Q: The target is a BrnT family toxin: MTFEWDGEKARANWAKHGVSFDLAEKFEFATALEYEDRDAIGEVRFVAVGLIGDRVYTMAYTERGEAVRVISLRYATRQEIRRYVENL

The starting antibody Fv, numbered sequentially along each chain, is: VH: QVQLVQSGAEVKKPGASVKVSCKASGYNFLRYTINWVRQATGQGLEWMGWMVPVPGNTGYAQKFQGRVTMTRNTSISTAYMELSSLRSEDTAVYYCARSPLAGEEDDDGAFDVWGQGTTVTVSS VL: QSVLTQPPSVSAAPGQKVTISCSGSSSILGNNNVYWYQQLPGTAPKLLIYSNSNRPSGIPDRFSGSKSGTSATLGITGLQTGDEADYYCGTRVFNGTPISVFGGGTKLTVL

Predicted starting complex, target first:
């Protein structure tokens, strides 16, 4: 699995959330709670709630061939963590 | 109520291995990490690593990398720490402790509940 | 040595106030929350303060915590003989992977 992103979005994400997109490589998809989210222009977007290390993160991404294109990466909210644990 | 109960004291010879268990009760085992901390007689606390019950991922302190293995059995809410190639300086009390599975709003990393400790003595 | 520095010991009389310091580098303590643990003789550590200044349920308000820059302080007022213990500061550091670090500990004697 390979990861890619727009540099401007990575800088905006760091400014907003204090999280580097480089962490995406460590994201645990196998146990993540994933769902499809669709914006008004029809582009398919996914959201995954899962672990990086011992903390829970929320990643928004799209698929580009075999690559994951990262849109945002942030710490999960308390509600997202609750739902993540409930679906284990 | 909420508690972590550890296995009993162990006496080992140098070169052996020890496996300490930590049984959780009174809370949802899957919502917390388990950390292991040791303390030699008259010394301070030394963090060894964390384990997330699902999927079982771990992070070890560099000092113990290659000698420590942290595992669990989620069906019985029990964590384990195994330390191999024991030496006399591994003589210590070994604690398990929990920390909430963390995100933005509740991530302070504190260990809010500790086991009673397991004394491991390594002598020739 | 520990990456978090505490005085090895402090002492005060019953009823008095004492403070215990914990200092570290900007990257260790400046960026991260501090936790305090009390360890009574022969027992496991107990969480006393989390997120710099918060008390868990059951911890009396004569225990207080604060953090300024790269220094954190545990304050104990109305000292009791039952407060004789070792006190540890700690923090969690993310450097590619999360790790926990503790101070070297402070022995409190109530004279």
């Amino acid at each position: 699995m390979t990861f890619e992103w727009d540099g401007e979005k990575a800088r905006a994400n760091w400014a907003k959330h204090g999280v580097s997109f480089d962490l995406a490589e460590k994201f645990e998809f196998a146990t993540a709670l994933e769902y499809e989210d669709r914006d008004a222009i029809g582009e398919v977007r996914f959201v995954a709630v899962g672990l990086i290390g011992d903390r829970v993160y929320t990643m928004a991404y799209t698929e580009r061939g075999e690559a994951v294109r990262v849109i945002s990466l942030r710490y999960a909210t308390r509600q997202e963590i609750r739902r993540y644990v409930e679906n284990l | 109520q909420v508690q972590l109960v550890q296995s009993g004291a162990e006496v080992k010879k140098p070169g052996a291995s020890v496996k300490v268990s930590c049984k959780a009760s009174g809370y949802n085992f899957l919502r917390y990490t388990i950390n292991w901390v040791r303390q030699a007689t008259g010394q301070g606390l030394e963090w060894m690593g964390w384990m997330v019950p699902v999927p079982g991922n771990t992070g070890y302190a560099q000092k113990f990398q290659g000698r420590v293995t942290m595992t669990r059995n989620t069906s019985i809410s029990t964590a384990y720490m195994e330390l191999s190639s024991l030496r006399s300086e591994d003589t210590a009390v070994y604690y398990c402790a929990r920390s909430p599975l963390a995100g933005e709003e509740d991530d302070d990393g504190a260990f809010d509940v500790w086991g009673q400790g397991t004394t491991v003595t390594v002598s020739s | 040595q520990s990456v978090l520095t505490q005085p090895p010991s402090v002492s005060a009389a019953p009823g008095q106030k004492v403070t215990i310091s914990c200092s570290g580098s900007s990257s260790i303590l400046g960026n991260n929350n501090v936790y305090w643990y009390q360890q009574l003789p022969g027992t496991a550590p107990k969480l006393l303060i989390y997120s710099n200044s918060n008390r868990p349920s059951g911890i009396p308000d004569r225990f207080s915590g604060s953090k300024s820059g790269t220094s954190a302080t545990l304050g104990i007022t109305g000292l009791q003989t039952g407060d004789e213990a070792d006190y540890y500061c700690g923090t969690r550091v993310f450097n590619g992977t999360p790790i926990s670090v503790f101070g070297g500990g402070t022995k409190l004697t109530v004279l």

A: Every structure and outcome here is a computed prediction, with nothing measured at the bench.

Q: True or false: mutating heavy tryptophan 50 to histidine is predicted to loosen binding.

A: True, and by a lot. Heavy Trp50 rests against target Gly53 and Asp54. With histidine, the antibody cannot be placed reliably, so no new contacts explain the drop. The starting sequence remains the working design.

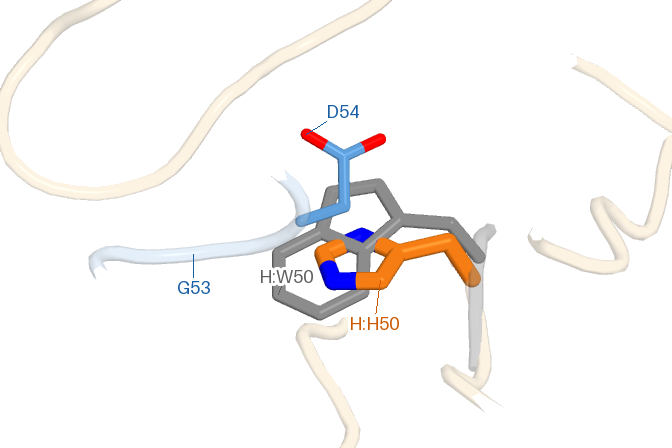
Heavy tryptophan 50 to histidine, with the old side chain gray, the new one orange, and target Gly53 and Asp54 blue. Throughout, dashed lines are the polar contacts of just the one model drawn; the text goes by what most predictions agree on, which may be fewer bonds.

Q: Might heavy tryptophan 50 to serine be expected to bind more poorly?

A: No, predicted binding is similar. Serine makes no lasting target contact, but heavy Thr33 meets target Asp54, light Phe94 trades target Leu23 for Tyr57, and heavy Leu101 leaves target Val56. The large ring seems dispensable, though its replacement matters. Tryptophan stays.

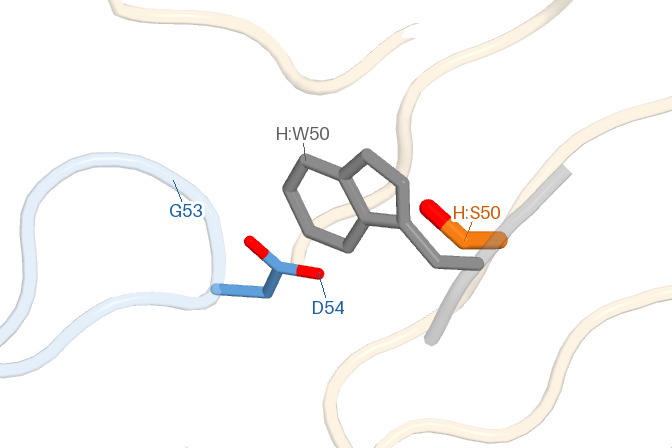
Heavy tryptophan 50 to serine, beside target Gly53 and Asp54.

Q: Would heavy leucine 101 to lysine bind less well in the predictions?

A: Yes, far less well, so it is dropped. Leucine lies against target Val56, while the lysine variant has no dependable placement. A charge probably suits this hydrophobic spot poorly.

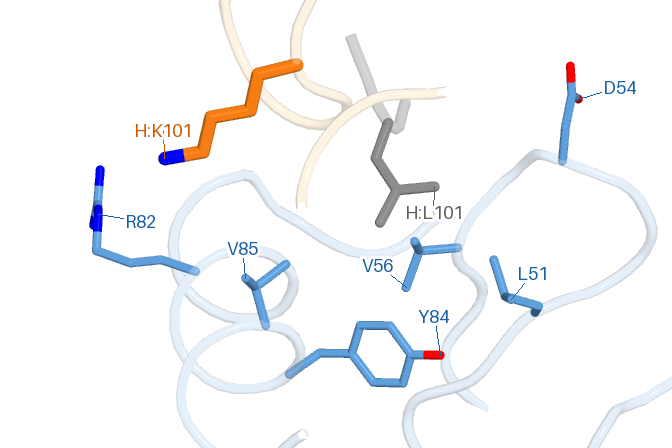
Heavy leucine 101 to lysine, overlaid on the earlier pose near target Leu51, Val56 and Val85.

Q: Is it true that light arginine 92 to tryptophan leaves predicted binding unaffected?

A: No, it falls sharply, and arginine stays. Light Arg92 forms a salt bridge with target Asp54 and leans on target Arg55 despite their like charges. The variant's pose is uncertain, but losing that bridge is a plausible cause.

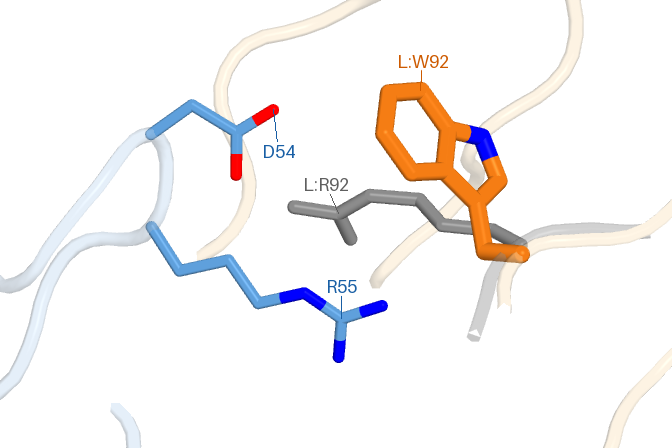
Light arginine 92 to tryptophan, overlaid on the earlier pose beside target Asp54 and Arg55.

Q: What happens if we combine heavy valine 52 to lysine with light arginine 92 to tryptophan?

A: Predicted binding gets much weaker, and neither is kept. Heavy Val52 normally touches target Leu51 and Asp54, but no trustworthy complex emerges here. The light mutation is already damaging alone, so lysine's share is unclear.

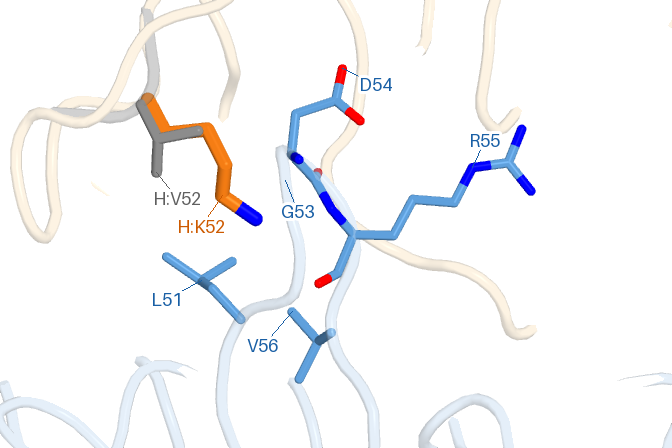
Heavy valine 52 to lysine, overlaid on the earlier pose near target Leu51 and Asp54.

Q: True or false: heavy alanine 102 to glycine is predicted to bind less tightly.

A: False; it is predicted to bind far more tightly and becomes the working design. Alanine's backbone hydrogen-bonds to that of target Val56, whereas glycine only grazes target Arg55, Ala76 and Ile81. The Val56 bond passes to heavy Leu101, and a backbone bond with target Ala76 passes from heavy Glu104 to Gly103. Heavy Thr33 also reaches target Asp54. Glycine's flexibility may let this CDR-H3 loop align better with the target backbone.

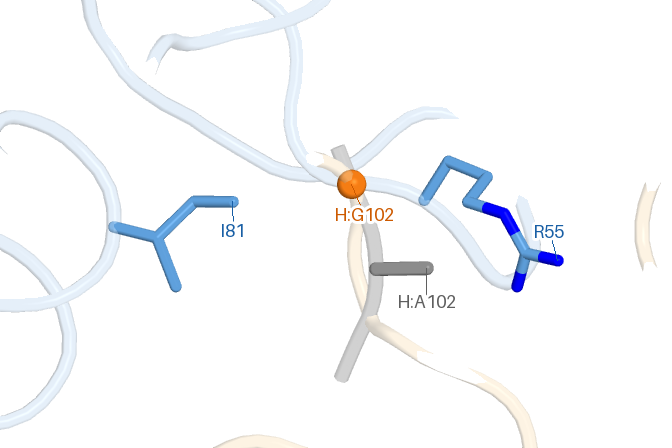
Heavy alanine 102 to glycine, near target Arg55 and Ile81.

Q: Might heavy arginine 31 to glutamate be expected to bind more poorly?

A: No, better binding is expected, and it carries forward. Arginine sits against the equally positive target Arg82; glutamate forms a salt bridge there and touches target Ile81. Turning repulsion into attraction likely helps. Meanwhile, heavy Thr33 switches to hydrogen-bonding the backbone of target Asp54, and heavy Asp107 loses its salt bridge to target Arg55.

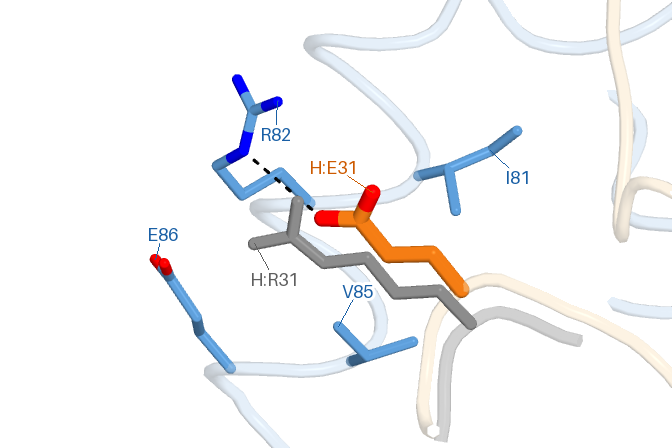
Heavy arginine 31 to glutamate, beside target Ile81 and Arg82.

Q: Would heavy leucine 101 to aspartate plus heavy aspartate 108 to isoleucine bind less well than the working design?

A: Yes, far less well by prediction, so both are dropped. Heavy Asp101 keeps the backbone bond to target Val56 but loses leucine's nonpolar contact with Val56 and Ile81. Heavy Ile108 settles against target Arg55, which aspartate only skims. This step doesn't separate the mutations, though the lysine result also suggests that heavy position 101 dislikes charge.

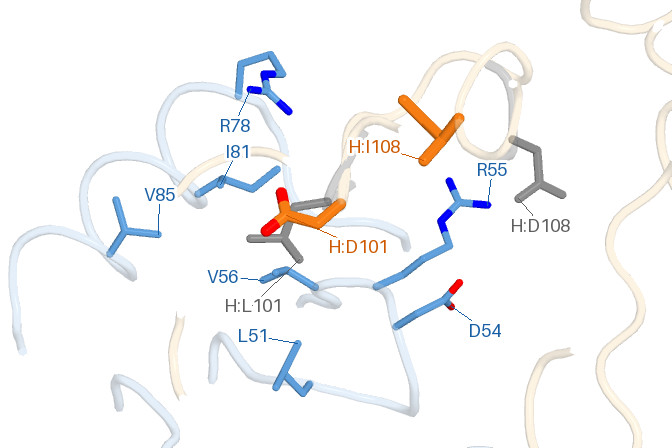
Heavy leucine 101 to aspartate and aspartate 108 to isoleucine, with target Arg55, Val56 and Ile81.

Q: Is it true that heavy threonine 33 to tyrosine leaves binding unaffected?

A: No, predicted binding drops, and threonine stays. Threonine bonds to the backbone of target Asp54. Tyrosine also hydrogen-bonds to that residue and presses against it, while heavy Leu101 gains a backbone bond to target Arg55. These contacts don't explain the loss.

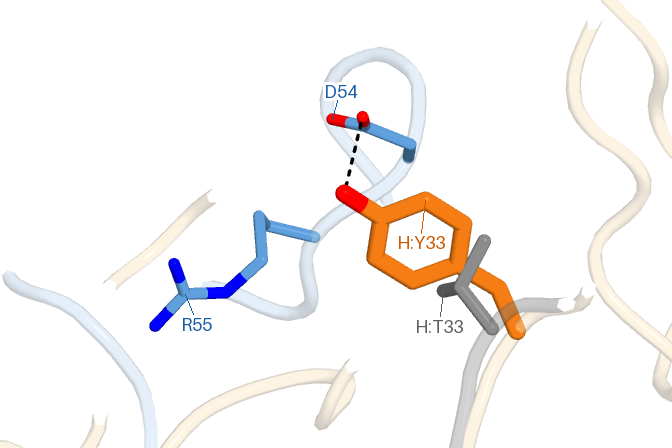
Heavy threonine 33 to tyrosine, beside target Asp54 and Arg55.

Q: What happens with heavy proline 100 to alanine and light glycine 96 to aspartate?

A: Predicted binding is roughly unchanged, and neither is adopted. Alanine, like proline, just brushes target Arg55. Light Asp96 adds target Leu23, Ile52 and Gly53 to glycine's faint contact with Lys26, apparently all too lightly to matter.

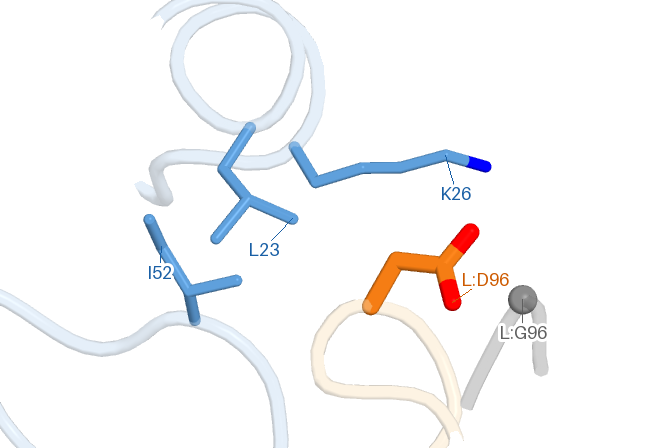
Light glycine 96 to aspartate near target Leu23, Lys26 and Ile52, with the old binder overlaid on the new pose.

Q: True or false: heavy tryptophan 50 to histidine loosens predicted binding in the current working design.

A: True, so tryptophan stays. Histidine keeps contact with target Asp54 but loses Gly53. Since serine loses both without evident cost in the starting design, the trouble may lie with histidine itself more than with lost surface.

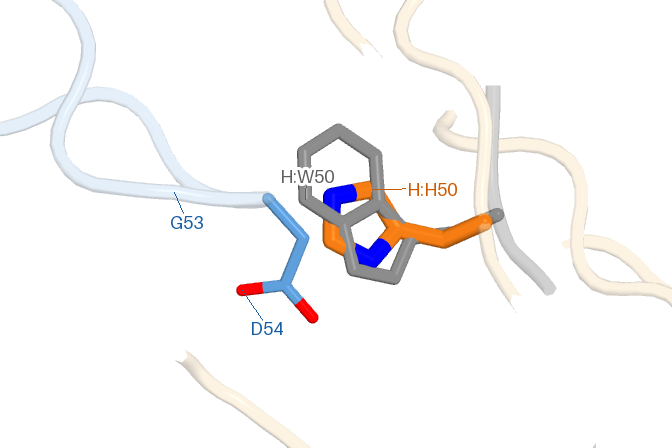
Heavy tryptophan 50 to histidine, next to target Gly53 and Asp54.

Q: Might light asparagine 31 to serine be expected to bind more poorly?

A: No, similar binding is expected. Neither side chain holds a stable target contact in this comparison, which may be why. Asparagine remains.

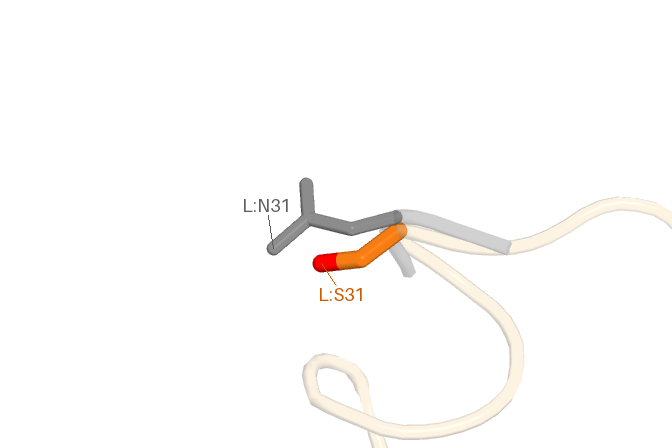
Light asparagine 31 to serine, with no target residue close enough to draw.

Q: Would heavy glycine 102 to alanine with heavy glutamate 105 to valine bind less well?

A: Yes, modelled binding weakens, and both are dropped. Alanine replaces glycine's glancing contacts with a backbone bond to target Arg55 and firmer contact with Arg78 and Ile81. Valine still touches target His17 but lacks glutamate's hydrogen bond to it. The earlier gain from glycine makes alanine the likelier cause, despite its added contacts.

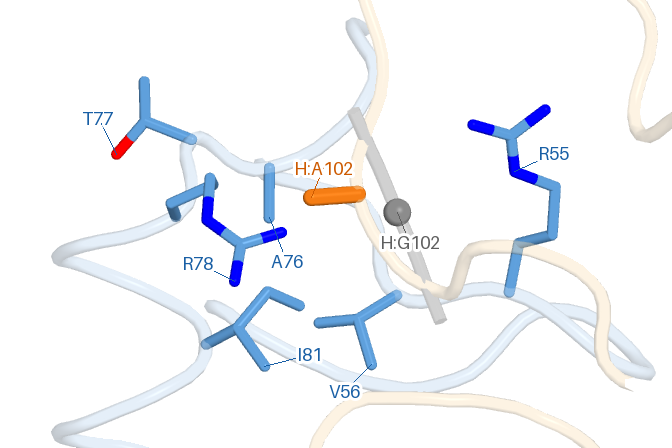
Heavy glycine 102 to alanine, near target Arg55, Arg78 and Ile81.

Q: Is it true that heavy proline 55 to threonine with heavy aspartate 106 to glycine leaves binding unaffected?

A: No, predicted binding rises, and both join the working design. Threonine keeps proline's contact with target Leu51 but not Thr31, and neighbouring heavy Val54 reaches target Val85. Heavy position 106 has no persistent contact before or after. Either loop may sit more comfortably, but neither mutation can be credited alone.

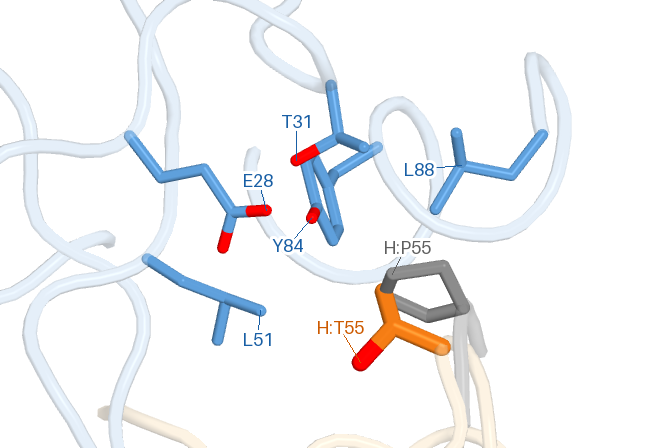
Heavy proline 55 to threonine, near target Thr31 and Leu51.

Q: What happens if we take heavy glutamate 105 to leucine and heavy aspartate 107 to glutamine?

A: Predicted binding hardly moves, so neither is kept. Leucine gives up target His17, while glutamine meets target Tyr75 in place of aspartate's slight touch on Arg55. Heavy Ser99 and Gly106 gain hydrogen bonds to target Arg55, and heavy Thr33 loses its bond to target Asp54. Gains and losses may cancel.

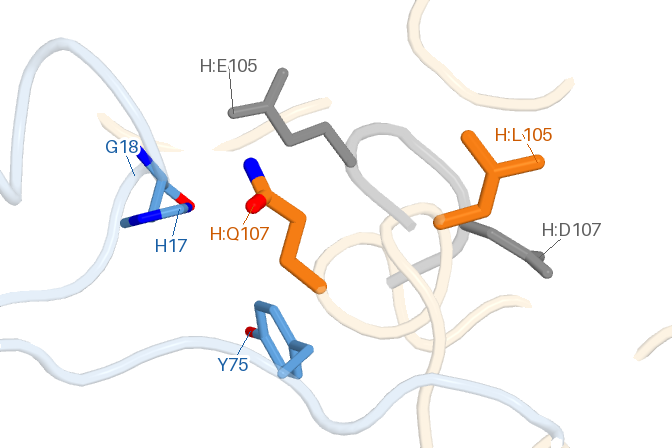
Heavy glutamate 105 to leucine and aspartate 107 to glutamine near target His17 and Tyr75, with the old binder overlaid on the new pose.

Q: True or false: heavy glutamate 105 to valine alone is predicted to bind less tightly.

A: False; predicted binding is roughly equal, and glutamate stays. Contact with target His17 disappears, as does heavy Gly103's bond to target Ala76, while heavy Ser99 and Gly106 bond to target Arg55. This tolerance further implicates heavy Ala102 in the earlier paired step.

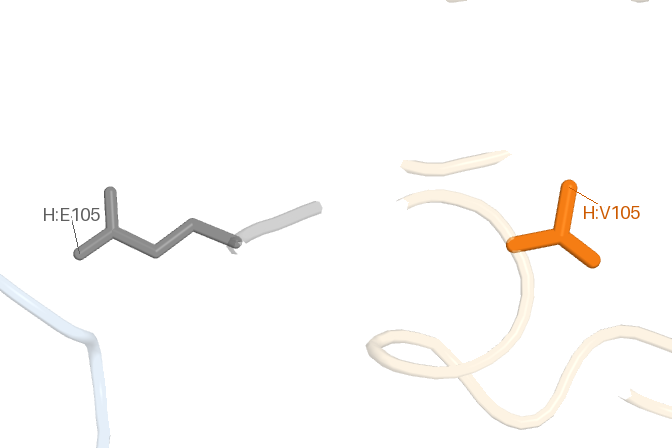
Heavy glutamate 105 to valine, with the old binder overlaid on the new pose and no target residue near enough to draw.

Q: Which design ranks best overall?

A: The one with heavy arginine 31 to glutamate, proline 55 to threonine, alanine 102 to glycine and aspartate 106 to glycine. It has a confidently modelled interface and far better predicted binding than the start: VH: QVQLVQSGAEVKKPGASVKVSCKASGYNFLEYTINWVRQATGQGLEWMGWMVPVTGNTGYAQKFQGRVTMTRNTSISTAYMELSSLRSEDTAVYYCARSPLGGEEGDDGAFDVWGQGTTVTVSS VL: QSVLTQPPSVSAAPGQKVTISCSGSSSILGNNNVYWYQQLPGTAPKLLIYSNSNRPSGIPDRFSGSKSGTSATLGITGLQTGDEADYYCGTRVFNGTPISVFGGGTKLTVL

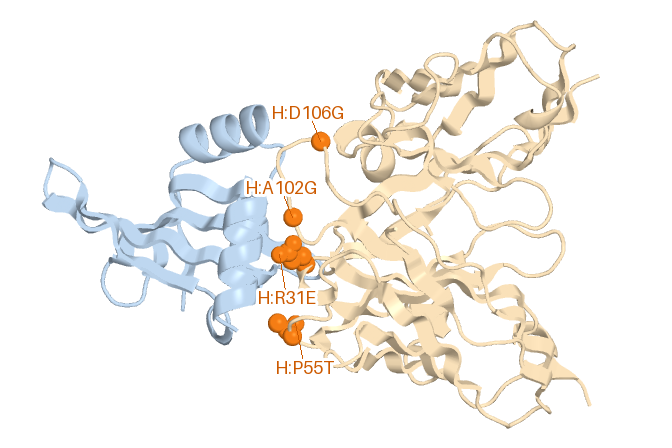
The final complex, with the target pale blue, the binder pale orange and side chains that differ from the start as orange spheres.

Q: What does this target want from a binder?

A: The predictions favor a CDR-H3 whose backbone pairs with target Val56 and Ala76, with flexible glycine at heavy 102 and hydrophobic leucine at heavy 101, against target Val56 and Ile81. They favor complementary charges: light Arg92 for target Asp54, and glutamate at heavy 31 near target Arg82, although that salt bridge does not persist in the final model.

Around these, heavy Val52 and Val54 cover target Leu51, Val85 and Leu88, and small, polar heavy Thr33 bonds to the backbone of target Asp54. Heavy Thr55 and Gly106 are favored as a pair, while heavy 105 tolerates change. The predictions disfavor charge at heavy 101, alanine at heavy 102, histidine at heavy 50, tyrosine at heavy 33 and tryptophan at light 92.